# Mutating an antibody Fv against a Commensalibacter DUF3293 protein

The target is a DUF3293 domain-containing protein from Commensalibacter: MAGILPPTAKINVAYRQSIYQAGSVVSQIGHYPKGIPRHLNKSILVMLSAYNPGGRLKPLGWNMRMMQKLEQYLYHYEYFTGTGSLKEISEPLFMVNIPVSKAILLARKFRQNAIVVIRSQRRSALVFLA

The starting binder, with its heavy (HC) and light (LC) chains each numbered sequentially: VH: EVQLVQSGAEVKKPGSSVKVSCKASGGSTDDQAISWVRQAPGQGLEWMGAIDHEDGDTNYAQKFQGRVTITADESTSTAYMELSSLRSEDTAVYYCARSAYNGIMFSYWGQGTLVTVSS VL: NFMLTQPHSVSESPGKTVTISCTRSSGNNKSFSDQWYQQRPGSAPTTVIYEALKHPSGVPDRFSGSIDSSSNSASLTISGLKTEDEADYYCQSLDFREFLLIFGGGTKLTVL

Folding the sequences together gives this model.
Amino acid sequence: MAGILPPTAKINVAYRQSIYQAGSVVSQIGHYPKGIPRHLNKSILVMLSAYNPGGRLKPLGWNMRMMQKLEQYLYHYEYFTGTGSLKEISEPLFMVNIPVSKAILLARKFRQNAIVVIRSQRRSALVFLA
Amino acid sequence: EVQLVQSGAEVKKPGSSVKVSCKASGGSTDDQAISWVRQAPGQGLEWMGAIDHEDGDTNYAQKFQGRVTITADESTSTAYMELSSLRSEDTAVYYCARSAYNGIMFSYWGQGTLVTVSS
Amino acid sequence: NFMLTQPHSVSESPGKTVTISCTRSSGNNKSFSDQWYQQRPGSAPTTVIYEALKHPSGVPDRFSGSIDSSSNSASLTISGLKTEDEADYYCQSLDFREFLLIFGGGTKLTVL
């Protein structure tokens, strides 16, 4: 999944066709999420990654180091590992119980273009950061 | 479909080195890495390390750091794993593995190469 | 570093259902994208579940994955057991902190 590219119609379609999954949660932009654990029903959950910033393919070791750095910011939150995928292409991500404002700052630090905001009984939303 | 074909079985003496090859054919250019995984007789799977084909960046499990060297030859689509200072406990089947895209979620496995270390 | 703990062995009769657990040790990370590998005797591993819940083409629907976020565990469920399912099963996850791909210890499934 591309992280930093400016929104175009083609990139917007790709994000909206992608499947976002972490823990038991499965979501697609503009659809109601499924599988939110009961204790998180009133929480705002954010999916974010440090993988392939700007949608530019990076070496595995580099991506792993960036994900390690991102995870260090998440240690005192409840968080889950997952993937964003489209067809055969997938990238790891974290879903975290964190204020959206903090998630935006983190995603910008890691040069990501967007985050996914997930709430029970609300359609999942894509939030562009650039 | 991606196919991974490994070199044949080897018998080695303690203290020597072994180099196992893994030739990839078919499939997408989206693969970021080839990993090496070993399995001692009657034991489970153990990840050793990986190499990124694009820039040759390597990452090794700490247990093997200093003894393992993973390399790749882009012109032949072949990765290599060399393990030095062999001991009897290095007797194992050595597999290469790769994912369709992200280098960490394996979809394809080589057939395995048995390395026997004995006096 | 974390560990993935699996039962050493499980057994069940043909036609029945078995569940193999994979529990991550400590950490605030409540779940992960897990892969499950099947290894028949004398063969290389093959993937039966990737990204927690997905099958590769050719894997029967009777293989399914699930995640229990509250217990920090994943499970592989095999329904309608067949004798051909007798194999070792490994879960695998990623440890970003230690830069490692971590396998569970493996579970020997016996179909009696």

Every structure and every effect on binding described here comes from computation, not experiment.

## Trial 1: HC G103E and LC N29F

Problem: Do HC G103E and LC N29F disrupt the binder's association with the target?

Solution: Yes, predicted association is severely disrupted, and the starting design stays. HC G103 grazes target L60, while LC N29 rests on target Y79 and hydrogen-bonds to T81. The mutant cannot be placed reliably. Glutamate may crowd the glycine's site, and phenylalanine cannot make that hydrogen bond, so either could be responsible.

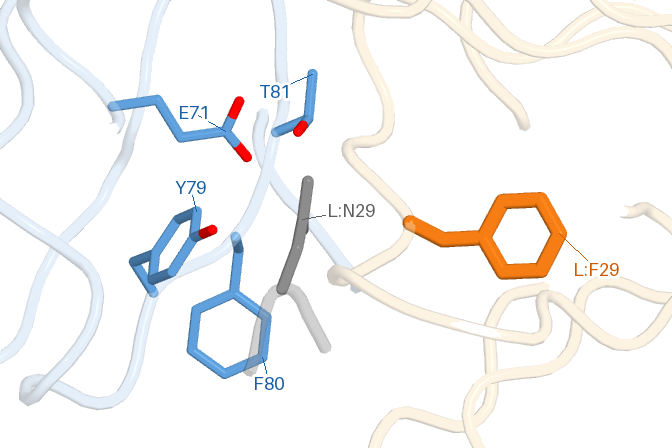
LC N29F, overlaid on the earlier pose, with the old side chain gray, the new one orange, and target E71, Y79, F80 and T81 blue. Dashes in these pictures mark polar contacts in a single prediction; the discussion ignores those that don't recur across predictions.

## Trial 2: LC F99L

Problem: Any binding penalty from LC F99L?

Solution: None; it's a large predicted bonus, and this becomes the best design so far. In CDR-L3, phenylalanine lies against target G61, M64 and R65. Leucine settles against M64 and Q68 on the same helix, and LC S33 gains contact with target G82. A smaller, still nonpolar side chain probably fits this helix better.

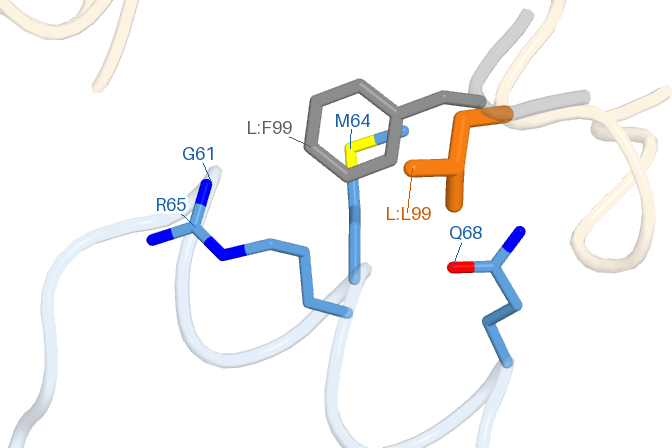
LC F99L beside target G61, M64, R65 and Q68.

## Trial 3: HC A33W, LC K30I and LC R97D

Problem: In your opinion, do HC A33W, LC K30I and LC R97D push affinity up or down?

Solution: Far down, by prediction, so none is kept. Beforehand, HC A33 skims target L60, and LC K30 pairs backbone to backbone with target Y79. LC R97 hydrogen-bonds to target Y75 and, through its backbone, to Q68 and E71. Tryptophan's bulk or the charge reversal could upset this arrangement, but no dependable structure emerges to settle it.

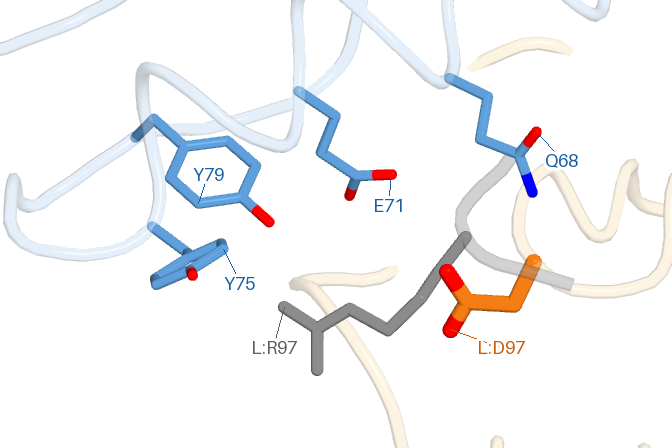
LC R97D near target Q68, E71, Y75 and Y79.

## Trial 4: LC L99Y

Problem: Imagine a binder that differs from the best design so far only by LC L99Y. How would its affinity compare?

Solution: Predicted affinity is much lower, and leucine stays. Leucine nestles against target M64 and Q68, whereas the tyrosine mutant has no trustworthy bound position. Since phenylalanine also trails leucine, an aromatic ring seems too bulky or rigid here.

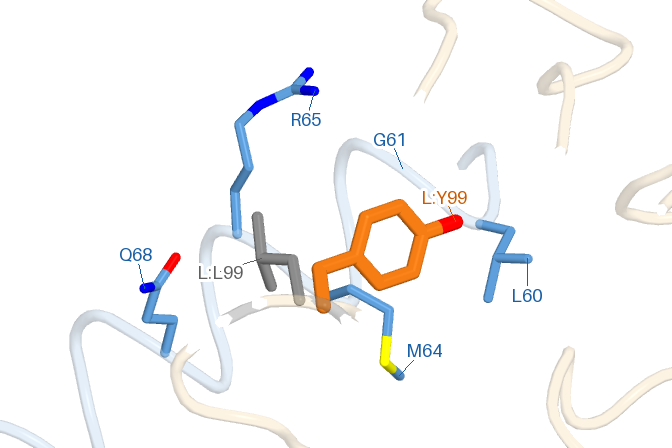
LC L99Y with target L60, G61, M64, R65 and Q68.

## Trial 5: HC Y101F, LC S33T and LC L99F

Problem: If HC Y101F, LC S33T and LC L99F were made, would you call the result a stronger or weaker binder?

Solution: Much weaker in the prediction, so all are dropped. The binding geometry is uncertain, but HC Y101F removes the hydroxyl that bonds to the backbone of target S90, and LC S33T adds bulk beside target G82. LC L99F undoes the gain of trial 2 and may be enough to explain the loss.

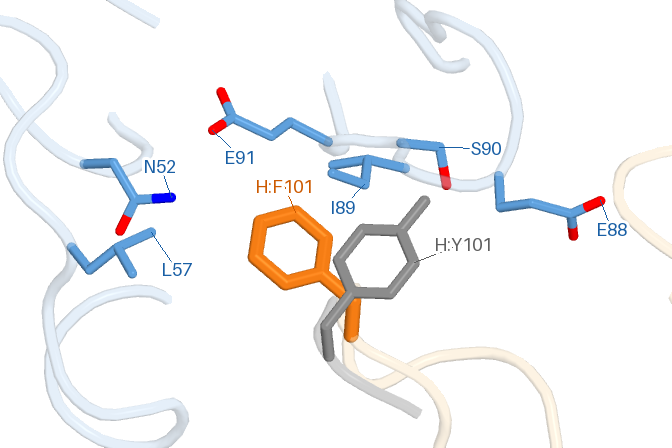
HC Y101F among target L57, E88, I89, S90 and E91.

## Trial 6: LC L94N

Problem: Does LC L94N disrupt the binder's association with the target?

Solution: Yes, modelled association suffers badly, and the mutation is discarded. This CDR-L3 leucine leans on target M64, while asparagine finds no lasting partner. LC F96 picks up M64, and LC S33 loses target G82. A polar amide probably suits the methionine's greasy surroundings poorly.

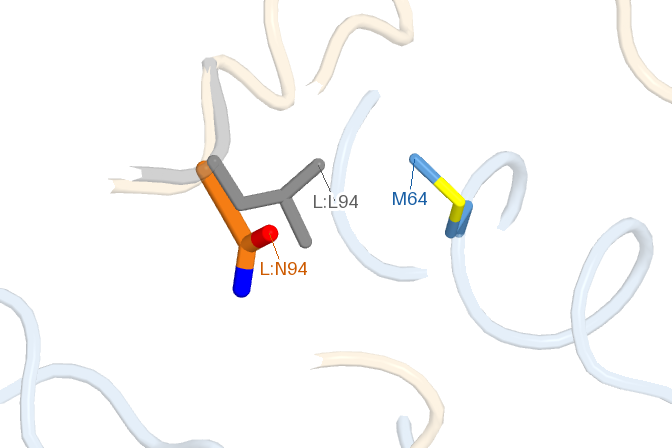
LC L94N next to target M64.

## Trial 7: HC Y101K and LC F96Y

Problem: Any binding penalty from HC Y101K and LC F96Y?

Solution: None; the computed effect is a bonus, and both are carried forward. HC Y101 contacts target I89 and bonds to the S90 backbone, whereas lysine only brushes target L57 and L60. At LC 96, tyrosine keeps target M67 and F94, trades P92 for T81, and bonds through its backbone to Q68. LC S33 loses target G82. The tyrosine's gains may outweigh the losses, but neither mutation is tested alone.

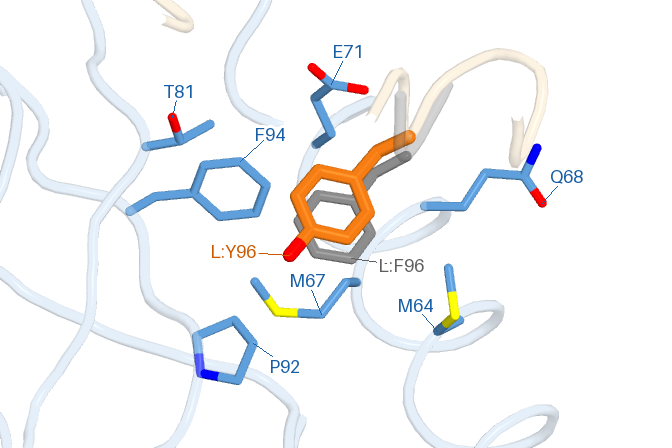
LC F96Y amid target M64, M67, Q68, T81, P92 and F94.

## Trial 8: LC L99K

Problem: What is your view: does LC L99K push affinity up or down?

Solution: Predicted affinity goes sharply down, so leucine remains. Its packing against target M64 and Q68 gives way to a lysine lying against target R65. Repulsion between the positive charges, together with lost nonpolar contact, is the likely cause.

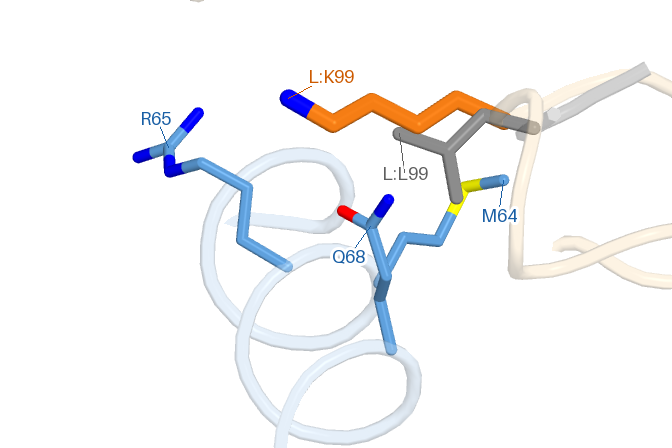
LC L99K beside target M64, R65 and Q68.

## Trial 9: HC D52N, LC N28I and LC L99Y

Problem: Picture the best design so far with HC D52N, LC N28I and LC L99Y. How would its affinity compare?

Solution: Expected affinity is far lower, and the set is rejected. HC D52 and LC N28 hydrogen-bond to the target backbone at G61 and Y75, respectively, and the mutant yields no credible complex to compare. Isoleucine cannot replace the asparagine's bond, and LC L99Y is already suspect from trial 4.

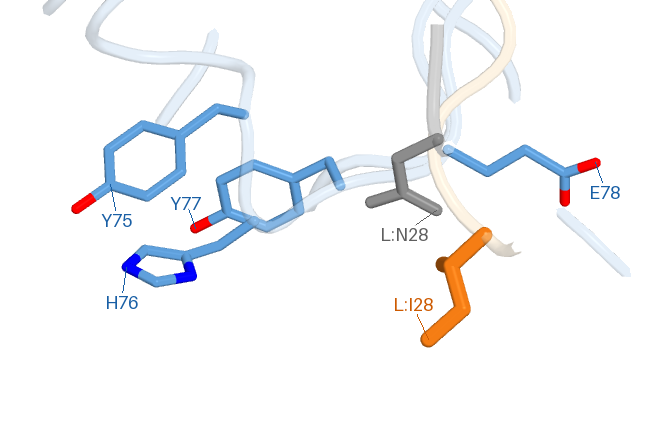
LC N28I alongside target Y75, H76, Y77 and E78.

## Trial 10: LC N28D, L94D and R97Y

Problem: Would you call a binder with LC N28D, L94D and R97Y stronger or weaker?

Solution: Far weaker, as computed, so nothing changes. The original residues engage target Y75 and Y77 (LC N28), M64 (LC L94), and Q68 and Y75 (LC R97). The mutant's placement is unresolved. A charge beside target M64 is plausibly costly, echoing trial 6, though the other mutations may contribute.

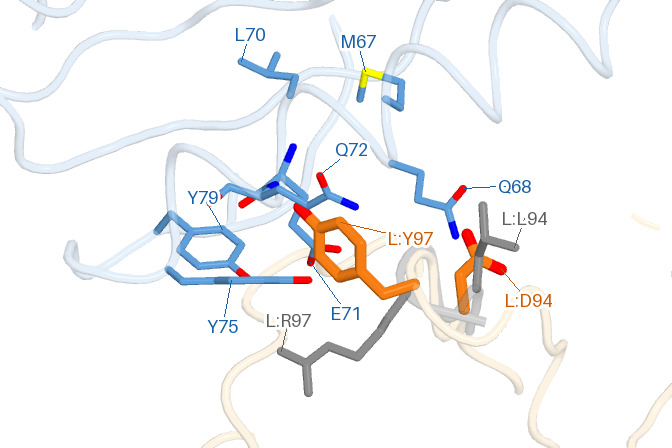
LC R97Y and L94D, overlaid on the earlier pose, with target M67, Q68, E71, Y75 and Y79.

## Trial 11: LC Y96K and L99Q

Problem: Do LC Y96K and L99Q disrupt association with the target?

Solution: Yes, heavily according to the prediction, and neither is retained. LC Y96 covers target M67, T81 and F94, and LC L99 covers target M64 and Q68. No convincing bound structure results, but two polar replacements probably match this largely hydrophobic patch poorly.

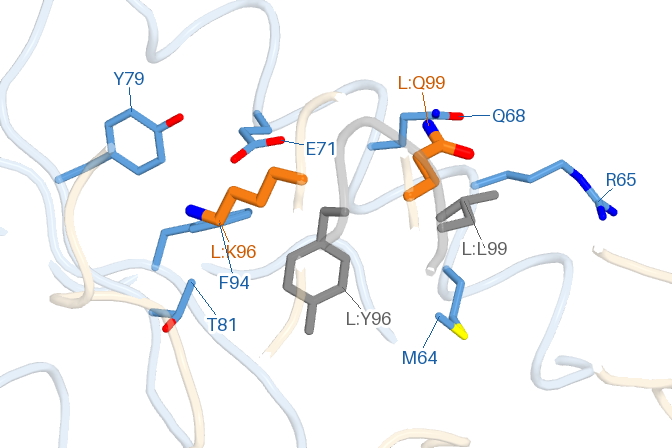
LC Y96K and L99Q, overlaid on the earlier pose, with target M64, R65, Q68, T81 and F94.

## Trial 12: HC N102R, HC I104V and LC D34G

Problem: Any binding penalty from HC N102R, HC I104V and LC D34G?

Solution: Yes, a predicted penalty, so the best design so far stands. In CDR-H3, N102 hydrogen-bonds to target S90 and, through its backbone, to Y51. Arginine instead touches target L57 and I89 and forms a salt bridge with E91. HC 104 stays marginal, and LC 34 has no stable contact either way. Elsewhere, some packing is gained, but LC S69 loses its bond to target S24. The new contacts may not repay the lost hydrogen bonds.

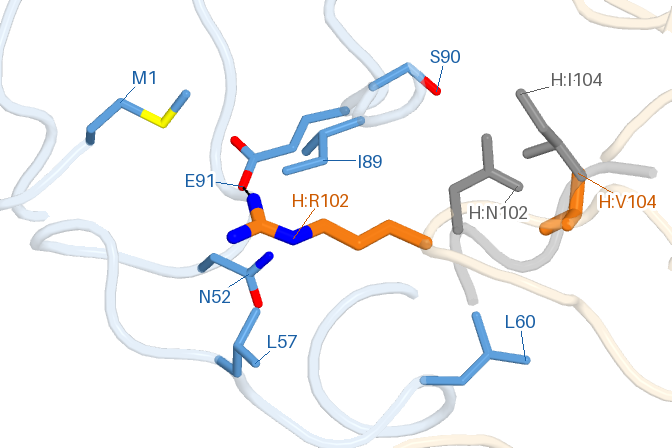
HC N102R and I104V near target L57, L60, I89, S90 and E91.

## Trial 13: LC N29S, E51Y and Y96A

Problem: Would you say LC N29S, E51Y and Y96A push affinity up or down?

Solution: Steeply down in the model, and all are set aside. Beforehand, LC N29 bonds to target E71, and LC E51, in CDR-L2, touches target T83 and bonds to S90. The mutant's contacts cannot be read with confidence. Losing these bonds could hurt, as could stripping the LC Y96 ring from target M67 and F94.

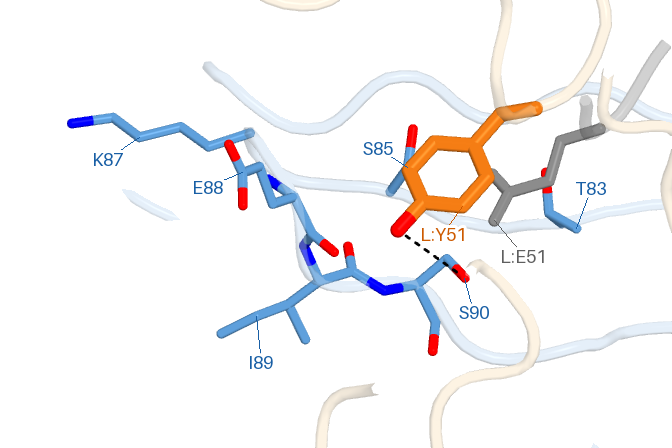
LC E51Y by target T83, S85, K87 and S90.

## Trial 14: LC N28I and K54L

Problem: Imagine changing the best design so far only by LC N28I and K54L. How would affinity compare?

Solution: Modelled affinity is much lower, so both are left behind. LC I28 loses the asparagine's hold on target Y75 and Y77. LC L54 merely grazes target S85 and K87, where lysine bonds to S85. LC N29 also loses target Y79, and LC K30 loses E78 and its backbone pairing with Y79, suggesting that CDR-L1 slips off the target strand.

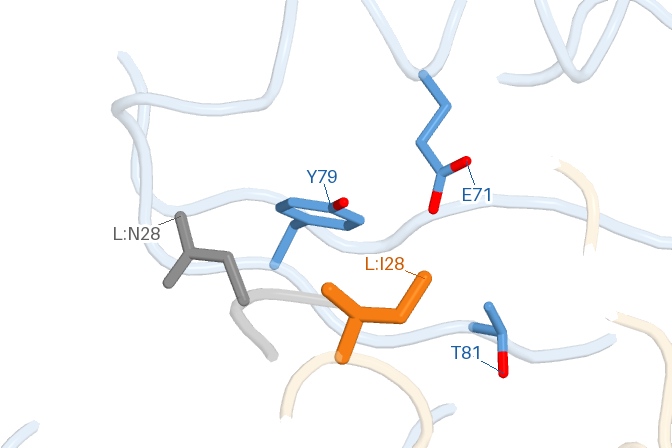
LC N28I, with the old binder overlaid on the new pose, near target E71, Y79 and T81.

## Trial 15: LC N29R and K30R

Problem: If LC N29R and K30R were made, would the binder be stronger or weaker?

Solution: Neither; predicted binding is comparable, and the pair is not adopted. LC R29 gives up the asparagine's contacts with target E71 and Y79. LC R30 rests on target Y79, replacing the lysine's backbone pairing there and its contacts with E78 and F80. The contacts do not explain why these losses cost so little.

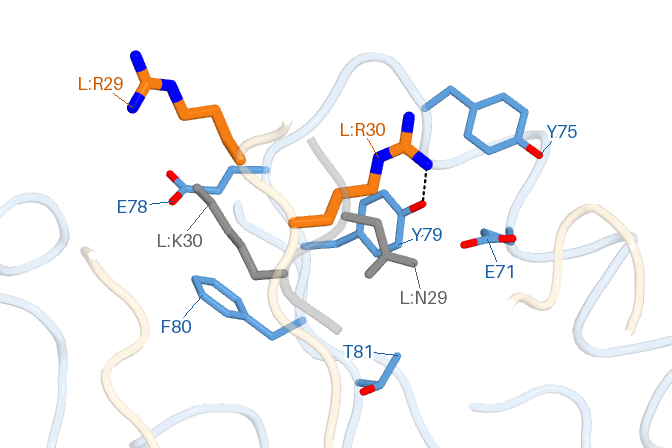
LC K30R and N29R with target E71, E78, Y79 and F80.

## Trial 16: HC Q32K, HC D55Y and LC L94V

Problem: Do HC Q32K, HC D55Y and LC L94V disrupt association with the target?

Solution: No, predicted association is promoted, and all three are kept. In CDR-H2, D55Y exchanges a salt bridge with target R65 for packing against P59. HC D52 and D57 also close on target P59, with D52 losing its bond to the G61 backbone. HC K32 leaves target L60 and just reaches L57, while HC A33 takes up L60. LC V94 only skims target M64 but, unlike asparagine, stays nonpolar. Packing around the proline may explain the gain, though no mutation is isolated.

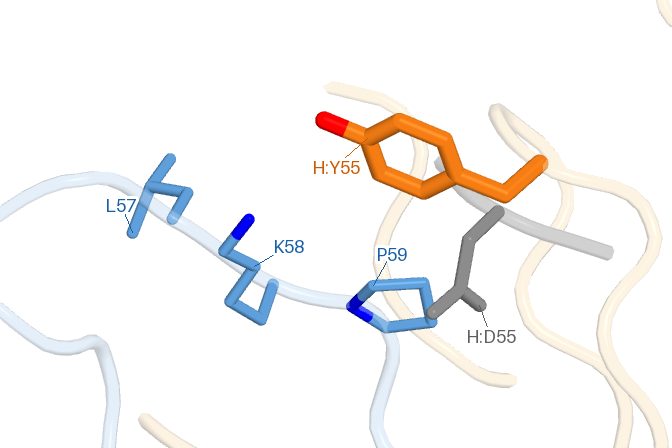
HC D55Y, with the old binder overlaid on the new pose, beside target L57, K58 and P59.

## The overall best design

Trial 16 gives the overall best, predicted to bind far better than the start. It carries HC Q32K, D55Y and Y101K with LC L94V, F96Y and F99L.

Its sequence: VH: EVQLVQSGAEVKKPGSSVKVSCKASGGSTDDKAISWVRQAPGQGLEWMGAIDHEYGDTNYAQKFQGRVTITADESTSTAYMELSSLRSEDTAVYYCARSAKNGIMFSYWGQGTLVTVSS VL: NFMLTQPHSVSESPGKTVTISCTRSSGNNKSFSDQWYQQRPGSAPTTVIYEALKHPSGVPDRFSGSIDSSSNSASLTISGLKTEDEADYYCQSVDYRELLLIFGGGTKLTVL

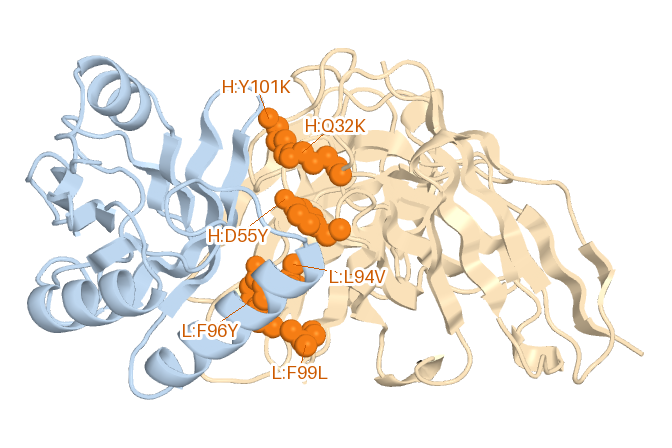
The final complex, with the target pale blue, the binder pale orange, and side chains that differ from the start as orange spheres.

## What this target wants

The predictions favor a largely nonpolar CDR-L3 against target M64, M67 and F94. The clearest preferences are leucine at LC 99 and a nonpolar residue at LC 94. An aromatic ring at LC 96 and arginine at LC 97, beside target Y75, are supported only by combined mutations.

Around this core, with the same caveat, they favor hydrogen-bonding side chains: LC N28 to the target Y75 backbone, LC E51 and K54 near target S85 and S90, and HC N102 to target S90. Tyrosine at HC 55 appears to suit target P59, while LC 29 and 30 tolerate a pair of arginines.

The predictions argue most directly against an aromatic ring or a positive charge at LC 99, and against a polar side chain at LC 94.